# Designing a minibinder against a bacterial RNA 2',3'-cyclic phosphodiesterase

The target is a bacterial RNA 2',3'-cyclic phosphodiesterase.

Target sequence: MLKWLFCPKIGDMKRKIYISINLPKKTQKSLERVIEGWEDLPIKWMKPENLHLSLLFLGFVDDDSALEVCKKIELLCQNEEMFDVELNSIRLSPSSEDAKKVVLTGEHSEALKNLVEKIEKELGIFKGSKKEFRPNILLGKIRKKRWDELEEKPVIEKKFPLLVNVESVDVMASDFENDDGEYVIIESCPLNA

Starting minibinder: NIAFFIELLKRTEAKIERTAELIRTNREGKNPKNVKRYERYLKQPRKTERVFKKAIEKELAKQ

Predicted structure:
């Protein structure tokens, strides 16, 4: 992650590619309403339509490689069954002491871990099995300078039970010739029922 | 690159066609849960189709 943040601005047309699970509109609206209690904090909140459950960030990927990712994920998903993932709490991440993000997360999901590992293997980027994989939905990014200026850091810990039915896997791209930093789904890959 | 968007559009339209066929066969087979599921699946590809058509139109306007 850190190395590609310092990638030079070149004329090459590479796109940031993400693998994620899209959320129903009803869920996106529910999260938007919960966030309203913190709107005065120095946090750049995600737009509701951009809320997703993160699986992988692939970095900057050229167009031919992005198309190969789409093909590989579609084929992989045809052999994978749907499953549910439970999330349960909104909190600061990585920690309250080193707050960079506000996330909705949950406990380890073996099904989610297995899916991510299969995707990593299919894409040739598998680096070894992790002990656990906690679901993660980015809600907002801390505006560090203004956050550090707060005399009292707020406590963000809120129970938020959410069941996500994983029915498809999305390939998403940013910088898709429209709005600044907007994500566009370039492939939606249904799982088996 | 316009070729990228054209290929993405082609893949999306194929997915729409396949999903529409699944809806038709499940209606004929009287599987209403599957019909509802595939109709739900079709929502995102239709949105994506519009995005890619707009992107292609934009690229053609640059030529």
């Amino acid at each position: 992650m850190l190395k590609w943040l310092f990638c030079p601005k070149i004329g090459d047309m590479k796109r940031k590619i993400y693998i994620s699970i899209n959320l129903p509109k009803k869920t996106q609206k529910s999260l938007e309403r919960v966030i309203e209690g913190w709107e005065d904090l120095p946090i750049k909140w995600m737009k509701p339509e951009n809320l997703h459950l993160s699986l992988l960030f692939l970095g900057f990927v050229d167009d031919d490689s992005a198309l190969e990712v789409c093909k590989k994920i579609e084929l992989l998903c045809q052999n994978e069954e749907m499953f549910d993932v439970e999330l349960n709490s909104i909190r600061l991440s990585p920690s309250s002491e080193d707050a960079k993000k506000v996330v909705l997360t949950g406990e380890h999901s073996e099904a989610l871990k297995n899916l991510v590992e299969k995707i990593e293997k299919e894409l040739g980027i598998f680096k070894g099995s992790k002990k656990e994989f906690r679901p993660n939905i980015l809600l907002g990014k801390i505006r560090k300078k203004r956050w550090d200026e707060l005399e009292e850091k707020p406590v963000i810990e809120k129970k938020f039970p959410l069941l996500v039915n994983v029915e498809s896997v999305d390939v998403m791209a940013s910088d898709f010739e429209n709005d600044d930093g907007e994500y566009v789904i370039i492939e939606s890959c249904p799982l088996n029922a | 690159n316009i070729a990228f968007f054209i290929e993405l559009l082609k893949r999306t339209e194929a997915k729409i066609e396949r999903t529409a066929e699944l809806i038709r066969t499940n209606r004929e087979g009287k599987n209403p849960k599957n019909v509802k599921r595939y109709e739900r699946y079709l929502k995102q590809p239709r949105k994506t189709e519009r995005v890619f058509k707009k992107a292609i139109e934009k690229e053609l306007a640059k030529q």

All structures here are predicted, and each verdict on binding is computed from them rather than measured.

## Around binder position 11

With the starting binder as the reference, what does R11G in its first helix do? The modelled interaction gets weaker. R11 lies against target C70 and K71 and forms salt bridges with target E74 and E187. Glycine keeps none of this, and its flexibility may also loosen the helix.

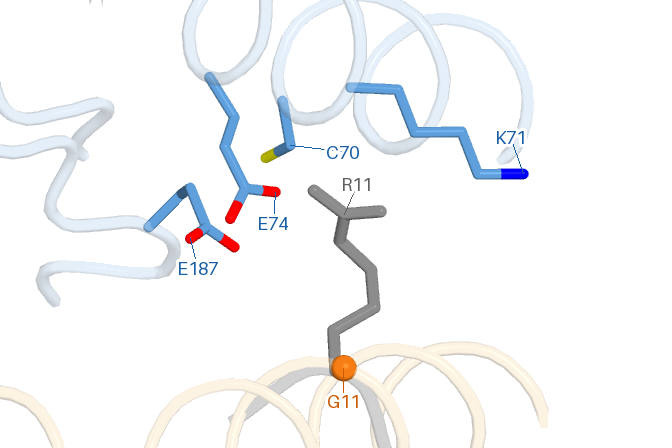
R11G beside target C70, K71, E74 and E187, with the old side chain in gray, the new one in orange and target residues in blue. Dashes in these pictures mark polar contacts in a single prediction; only those that persist from model to model count as bonds in the text.

What if the swap is R11H? This design is expected to be a weaker binder. Histidine hydrogen-bonds to target E187 but loses the salt bridges and the packing, while binder Q44 and V51 part from target I185 and V184. A shorter, mostly neutral side chain seems a poor partner for these glutamates.

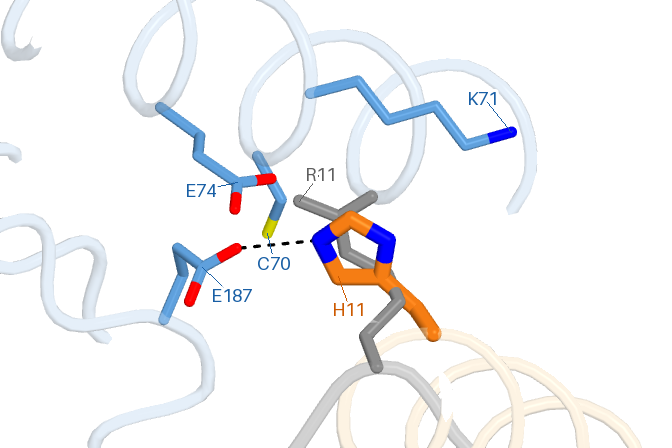
R11H with target C70, K71, E74 and E187.

## Toward the binder's C-terminus

How do A20K in helix 1 and K58R in helix 2 fare together? Predicted binding stays about the same, and the reference is unchanged. Position 20 has no lasting contact with the target as either residue, and position 58 only grazes target E177 whichever basic side chain it carries.

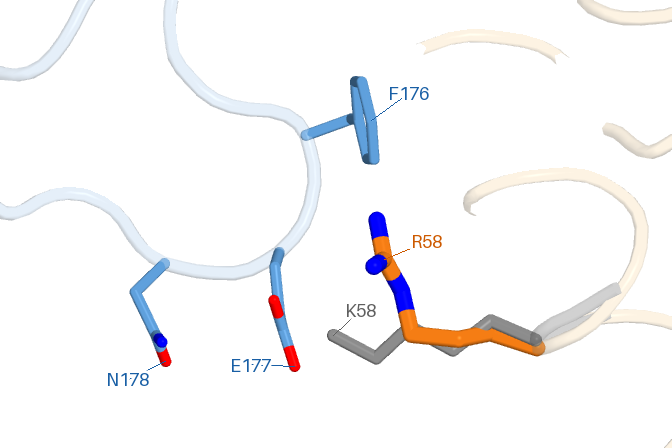
K58R near target F176, E177 and N178.

What comes of V51A in helix 2? It is predicted to weaken binding. Valine rests against target V184, and alanine no longer makes steady contact. Binder K15 and Y41 gain packing with target S188, but that apparently cannot make up for the lost hydrophobic pairing.

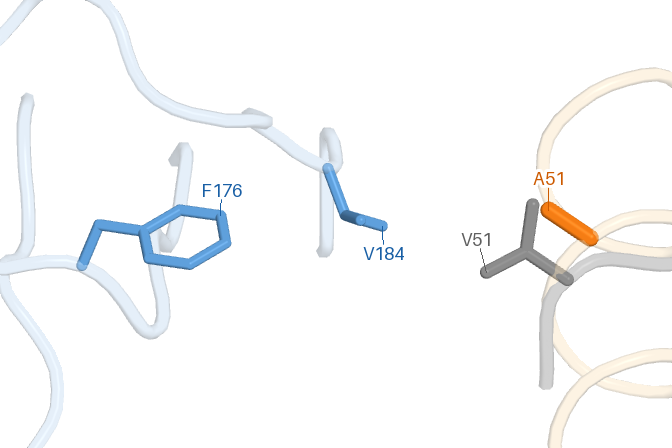
V51A near target F176 and V184.

And the nearby pair F52K and A55Y? The modelled interaction gets much weaker. Like the phenylalanine, K52 touches target I186, and it adds a hydrogen bond to that residue's backbone; position 55 stays clear of the target. The binder shifts, and helix 1 loses contacts with target A66, L67 and K71 while gaining others at V184 and I186. A charge on this hydrophobic surface is a plausible cause, though the swaps are not separated.

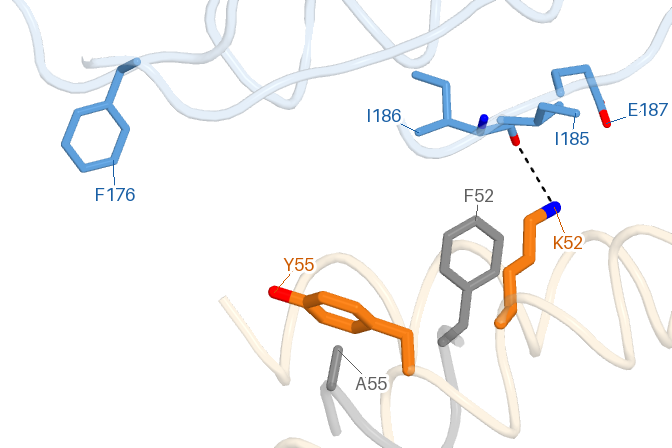
F52K and A55Y with target F176, I185, I186 and E187.

## Along the binder's first helix

What happens when R11K is combined with E59A in helix 2? The design is predicted to bind more weakly. Lysine preserves the salt bridges to target E74 and E187 but not the packing against C70 and K71. Alanine removes a like-charge encounter with target E177, which should if anything help. This suggests that arginine offers shape as well as charge, although E59A may share the blame.

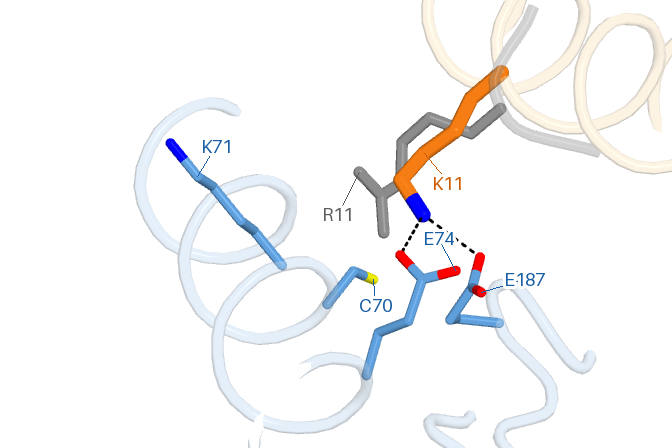
R11K with target C70, K71, E74 and E187.

How does the binder respond to F4R with F5M? The pair is predicted to weaken binding greatly. In the reference, F4 nestles among target R15, D63, A66 and L67, and F5 also leans on R15. The new design cannot be placed reliably on the target, so any explanation is tentative, but exchanging both rings may remove an anchor.

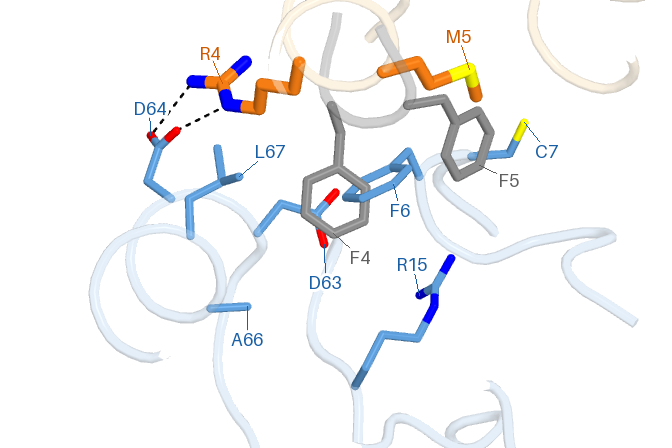
F4R and F5M with target residues including R15, D63, A66 and L67.

What about N1V, at the binder's tip, together with F4V? This is expected to be a weaker binder. Position 1 only brushes the target before and after. V4 touches target D63 and D64 but gives up R15, A66 and L67, and binder L8 loses target I186. Valine is probably too small to fill the ring's place.

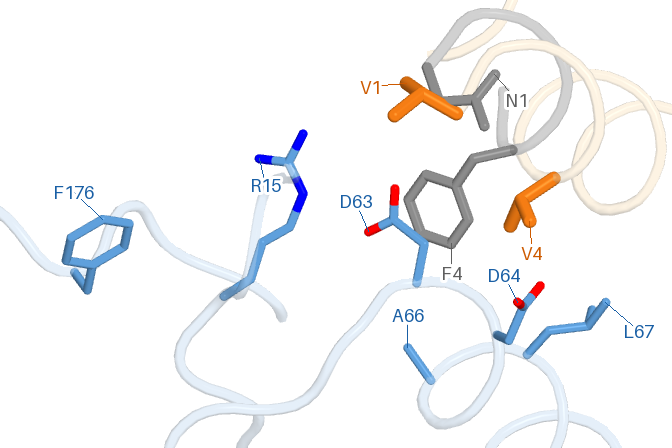
F4V and N1V with target residues including R15, D63, D64, A66 and L67.

## The surface around target I186

What difference does one hydroxyl make, in the binder swap F52Y? It is predicted to destabilize the complex severely. F52 sits against target I186, whereas the tyrosine design has no trustworthy docked arrangement. The site may lack room or a polar partner for the hydroxyl, but the contacts cannot tell us.

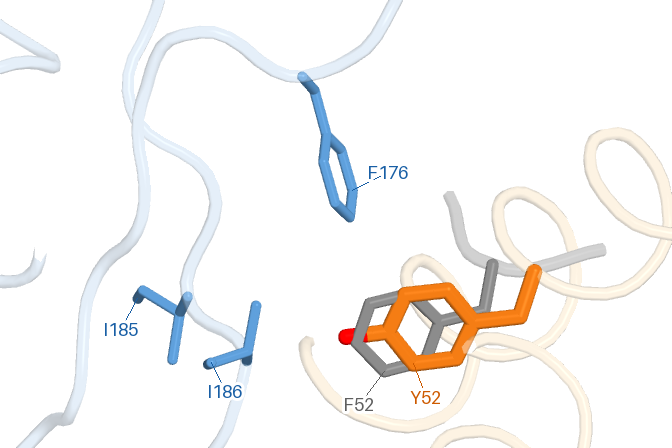
F52Y near target F176, I185 and I186.

Where does L8I in helix 1 lead? This design is predicted to bind more tightly and becomes the reference. Both isomers touch target L67 and I186. Elsewhere, binder F52 gains target V184, while target E177 loses both its repulsion with binder E59 and its salt bridge with binder K62. Isoleucine's earlier branch may seat the hydrophobic residues more snugly, though its own contacts do not explain the gain.

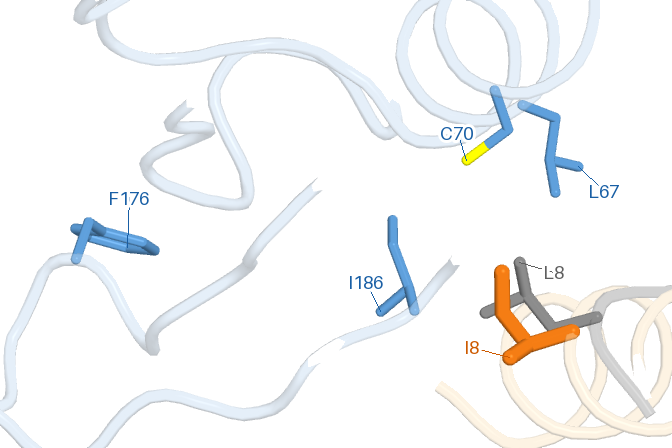
L8I among target L67, C70, F176 and I186.

With I8 in place, what is the effect of F52Q? The modelled interaction becomes far weaker. Glutamine trades the ring's packing against target V184 and I186 for a hydrogen bond to the backbone of I185. Binder I8 loses target L67, and binder R40 loses its salt bridge to target E167. New contacts, including a salt bridge from binder K58 to target E182, do not compensate, which suggests that nonpolar coverage matters more here.

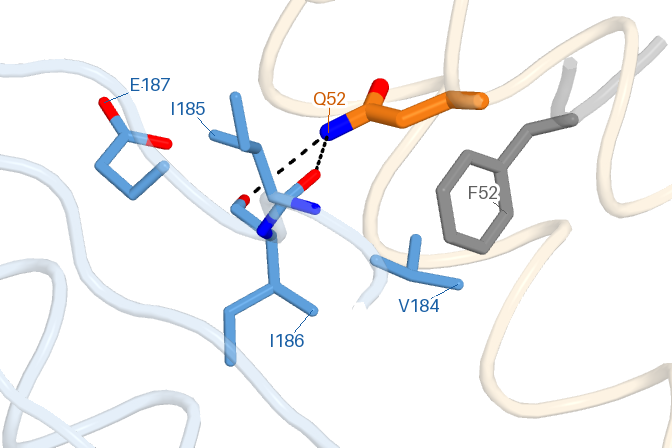
F52Q with target V184, I185, I186 and E187.

What do F4Y and F52V do together? They are predicted to weaken binding. Y4 retains target R15, D63 and L67 but loses A66, and V52 has no steady hold on the target. Hydrophobic character without reach seems insufficient at position 52, though either swap could account for the decline.

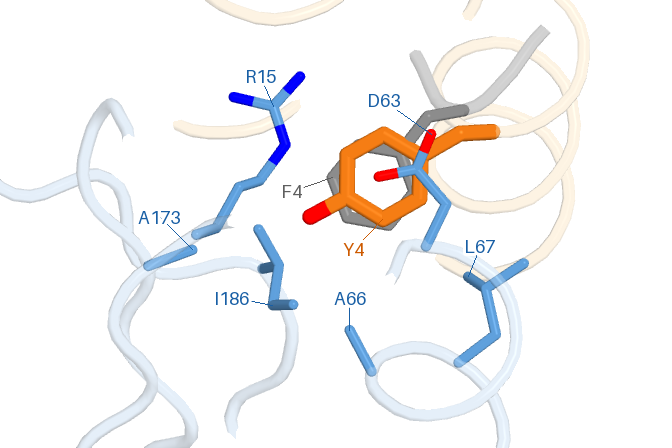
F4Y with target R15, D63, A66, L67, A173 and I186.

Suppose the ring moves one turn along helix 1, through F4Q and I8F? The design is expected to be a much weaker binder. F8 covers target A66, L67 and I186, while Q4 touches D63 and hydrogen-bonds to D64. The binder settles differently, and its F52 loses target V184. A ring at position 8 may be too bulky, or simply no substitute for one at position 4.

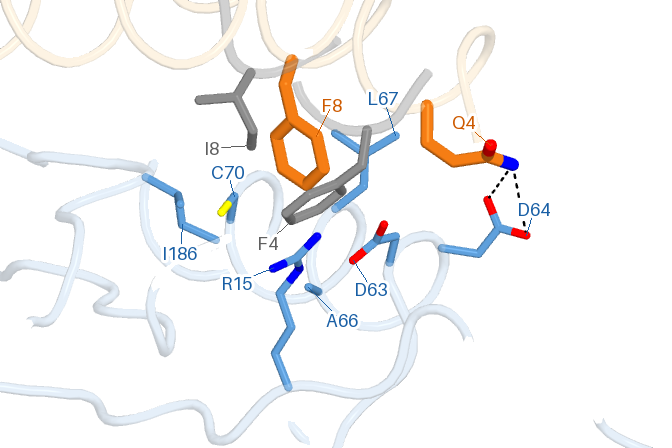
F4Q and I8F with target residues including D63, D64, A66, L67 and I186.

## Near the target's C-terminal strand

How does I2L in helix 1 fare alongside Y41H in helix 2? The modelled interaction gets stronger, and this becomes the reference, carrying I8, L2 and H41. Position 2 makes no lasting target contact either way, and histidine rests on target P190 as tyrosine did. The contacts leave the gain unexplained, and neither swap can be credited alone.

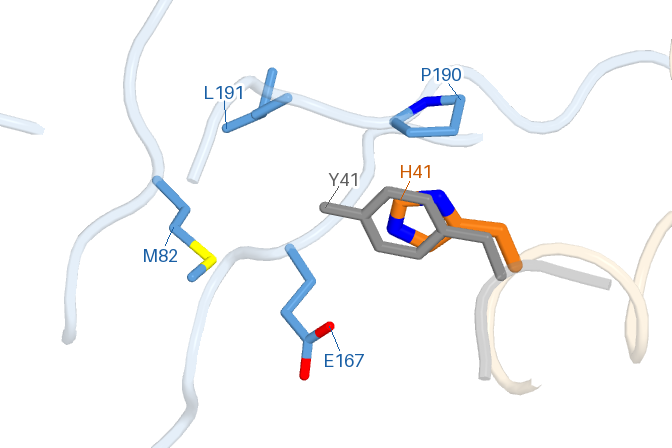
Y41H near target M82, E167, P190 and L191.

What follows from F4M together with the reversal H41Y? The pair is predicted to destabilize the complex. M4 keeps target R15, D63 and L67 but misses A66, and binder I8 loses target L67. Y41 touches target P190 and E167 and hydrogen-bonds to the backbones of E167 and L191. Flexible methionine may fit less well than a flat ring, but the effect of the reversal is not isolated.

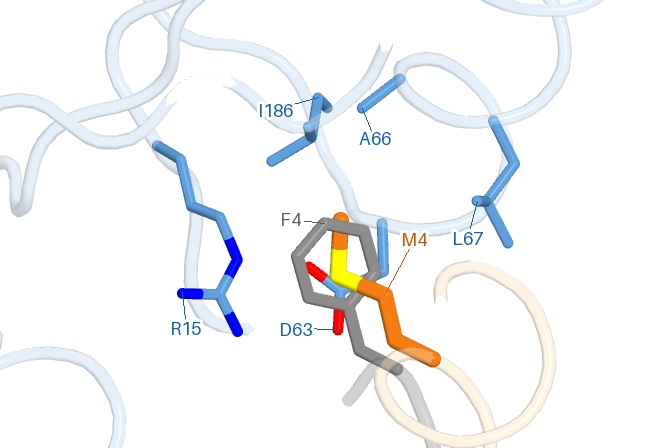
F4M with target R15, D63, A66, L67 and I186.

What does T48L in helix 2 bring? Binding is predicted to weaken sharply. In the reference, threonine hydrogen-bonds to the backbone of target I185. Leucine replaces that with packing against I185 and I186, while binder I8 loses target L67 and binder K15 loses its salt bridge to target E74. The larger side chain may push the binder out of place while leaving a backbone group unpaired.

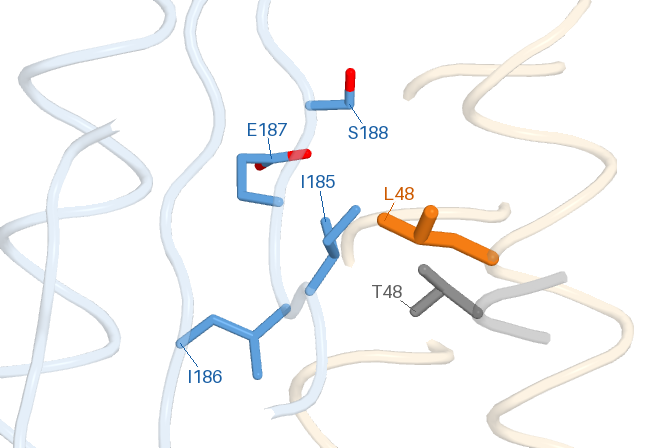
T48L with target I185, I186, E187 and S188.

And T48N combined with F52H? This design is predicted to bind far more weakly. N48 touches target I185 but hydrogen-bonds to S188 instead. H52 takes over the bond to the I185 backbone and keeps I186, yet loses target F176 and V184, which F52 covers in this reference. Polarity at position 48 probably needs the right geometry, although the loss at position 52 could explain the result too.

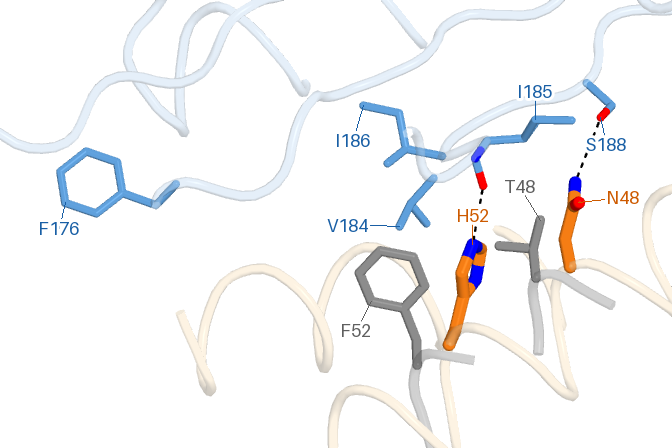
F52H and T48N with target F176, V184, I185, I186 and S188.

## What this target asks of a binder

The best design carries I2L, L8I and Y41H. Its interface is modelled with confidence, and it is predicted to bind much more tightly than the starting binder.

Final sequence: NLAFFIEILKRTEAKIERTAELIRTNREGKNPKNVKRYERHLKQPRKTERVFKKAIEKELAKQ

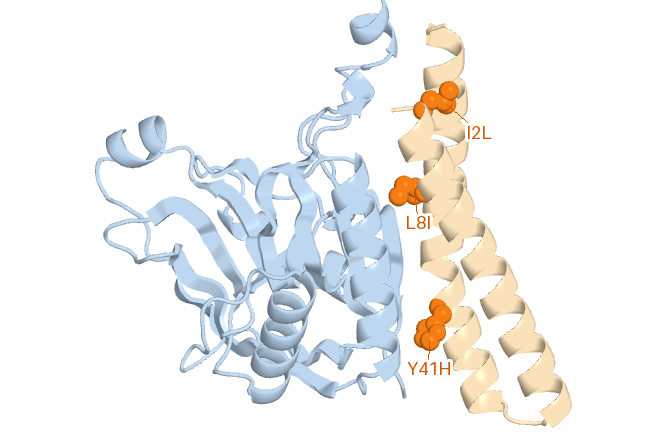
The whole final complex, with the target in pale blue, the binder in pale orange and the side chains that differ from the start as orange spheres.

The predictions favor a closely fitted hydrophobic center. Binder F52 covers target F176, V184 and I186, with V51 against V184 and I8 between L67 and I186. Binder F4 lies among target R15, D63, A66 and L67; every design replacing it is predicted to bind more weakly, though always with a second swap present.

Around this center, they favor arginine at binder position 11 for its charge and reach toward target E74 and E187, with K15 and R18 adding salt bridges to that acidic patch. Position 48 suits a small threonine that hydrogen-bonds to the backbone of target I185. Histidine at position 41, over target P190, is favored in combination with L2, while positions 20 and 58 appear tolerant of the swaps tried.

The predictions argue against polar groups at position 52, even tyrosine's hydroxyl, against extra bulk at 48, and against shrinking positions 11 or 51. A new hydrogen bond or contact is not expected to help if it costs the close fit already there.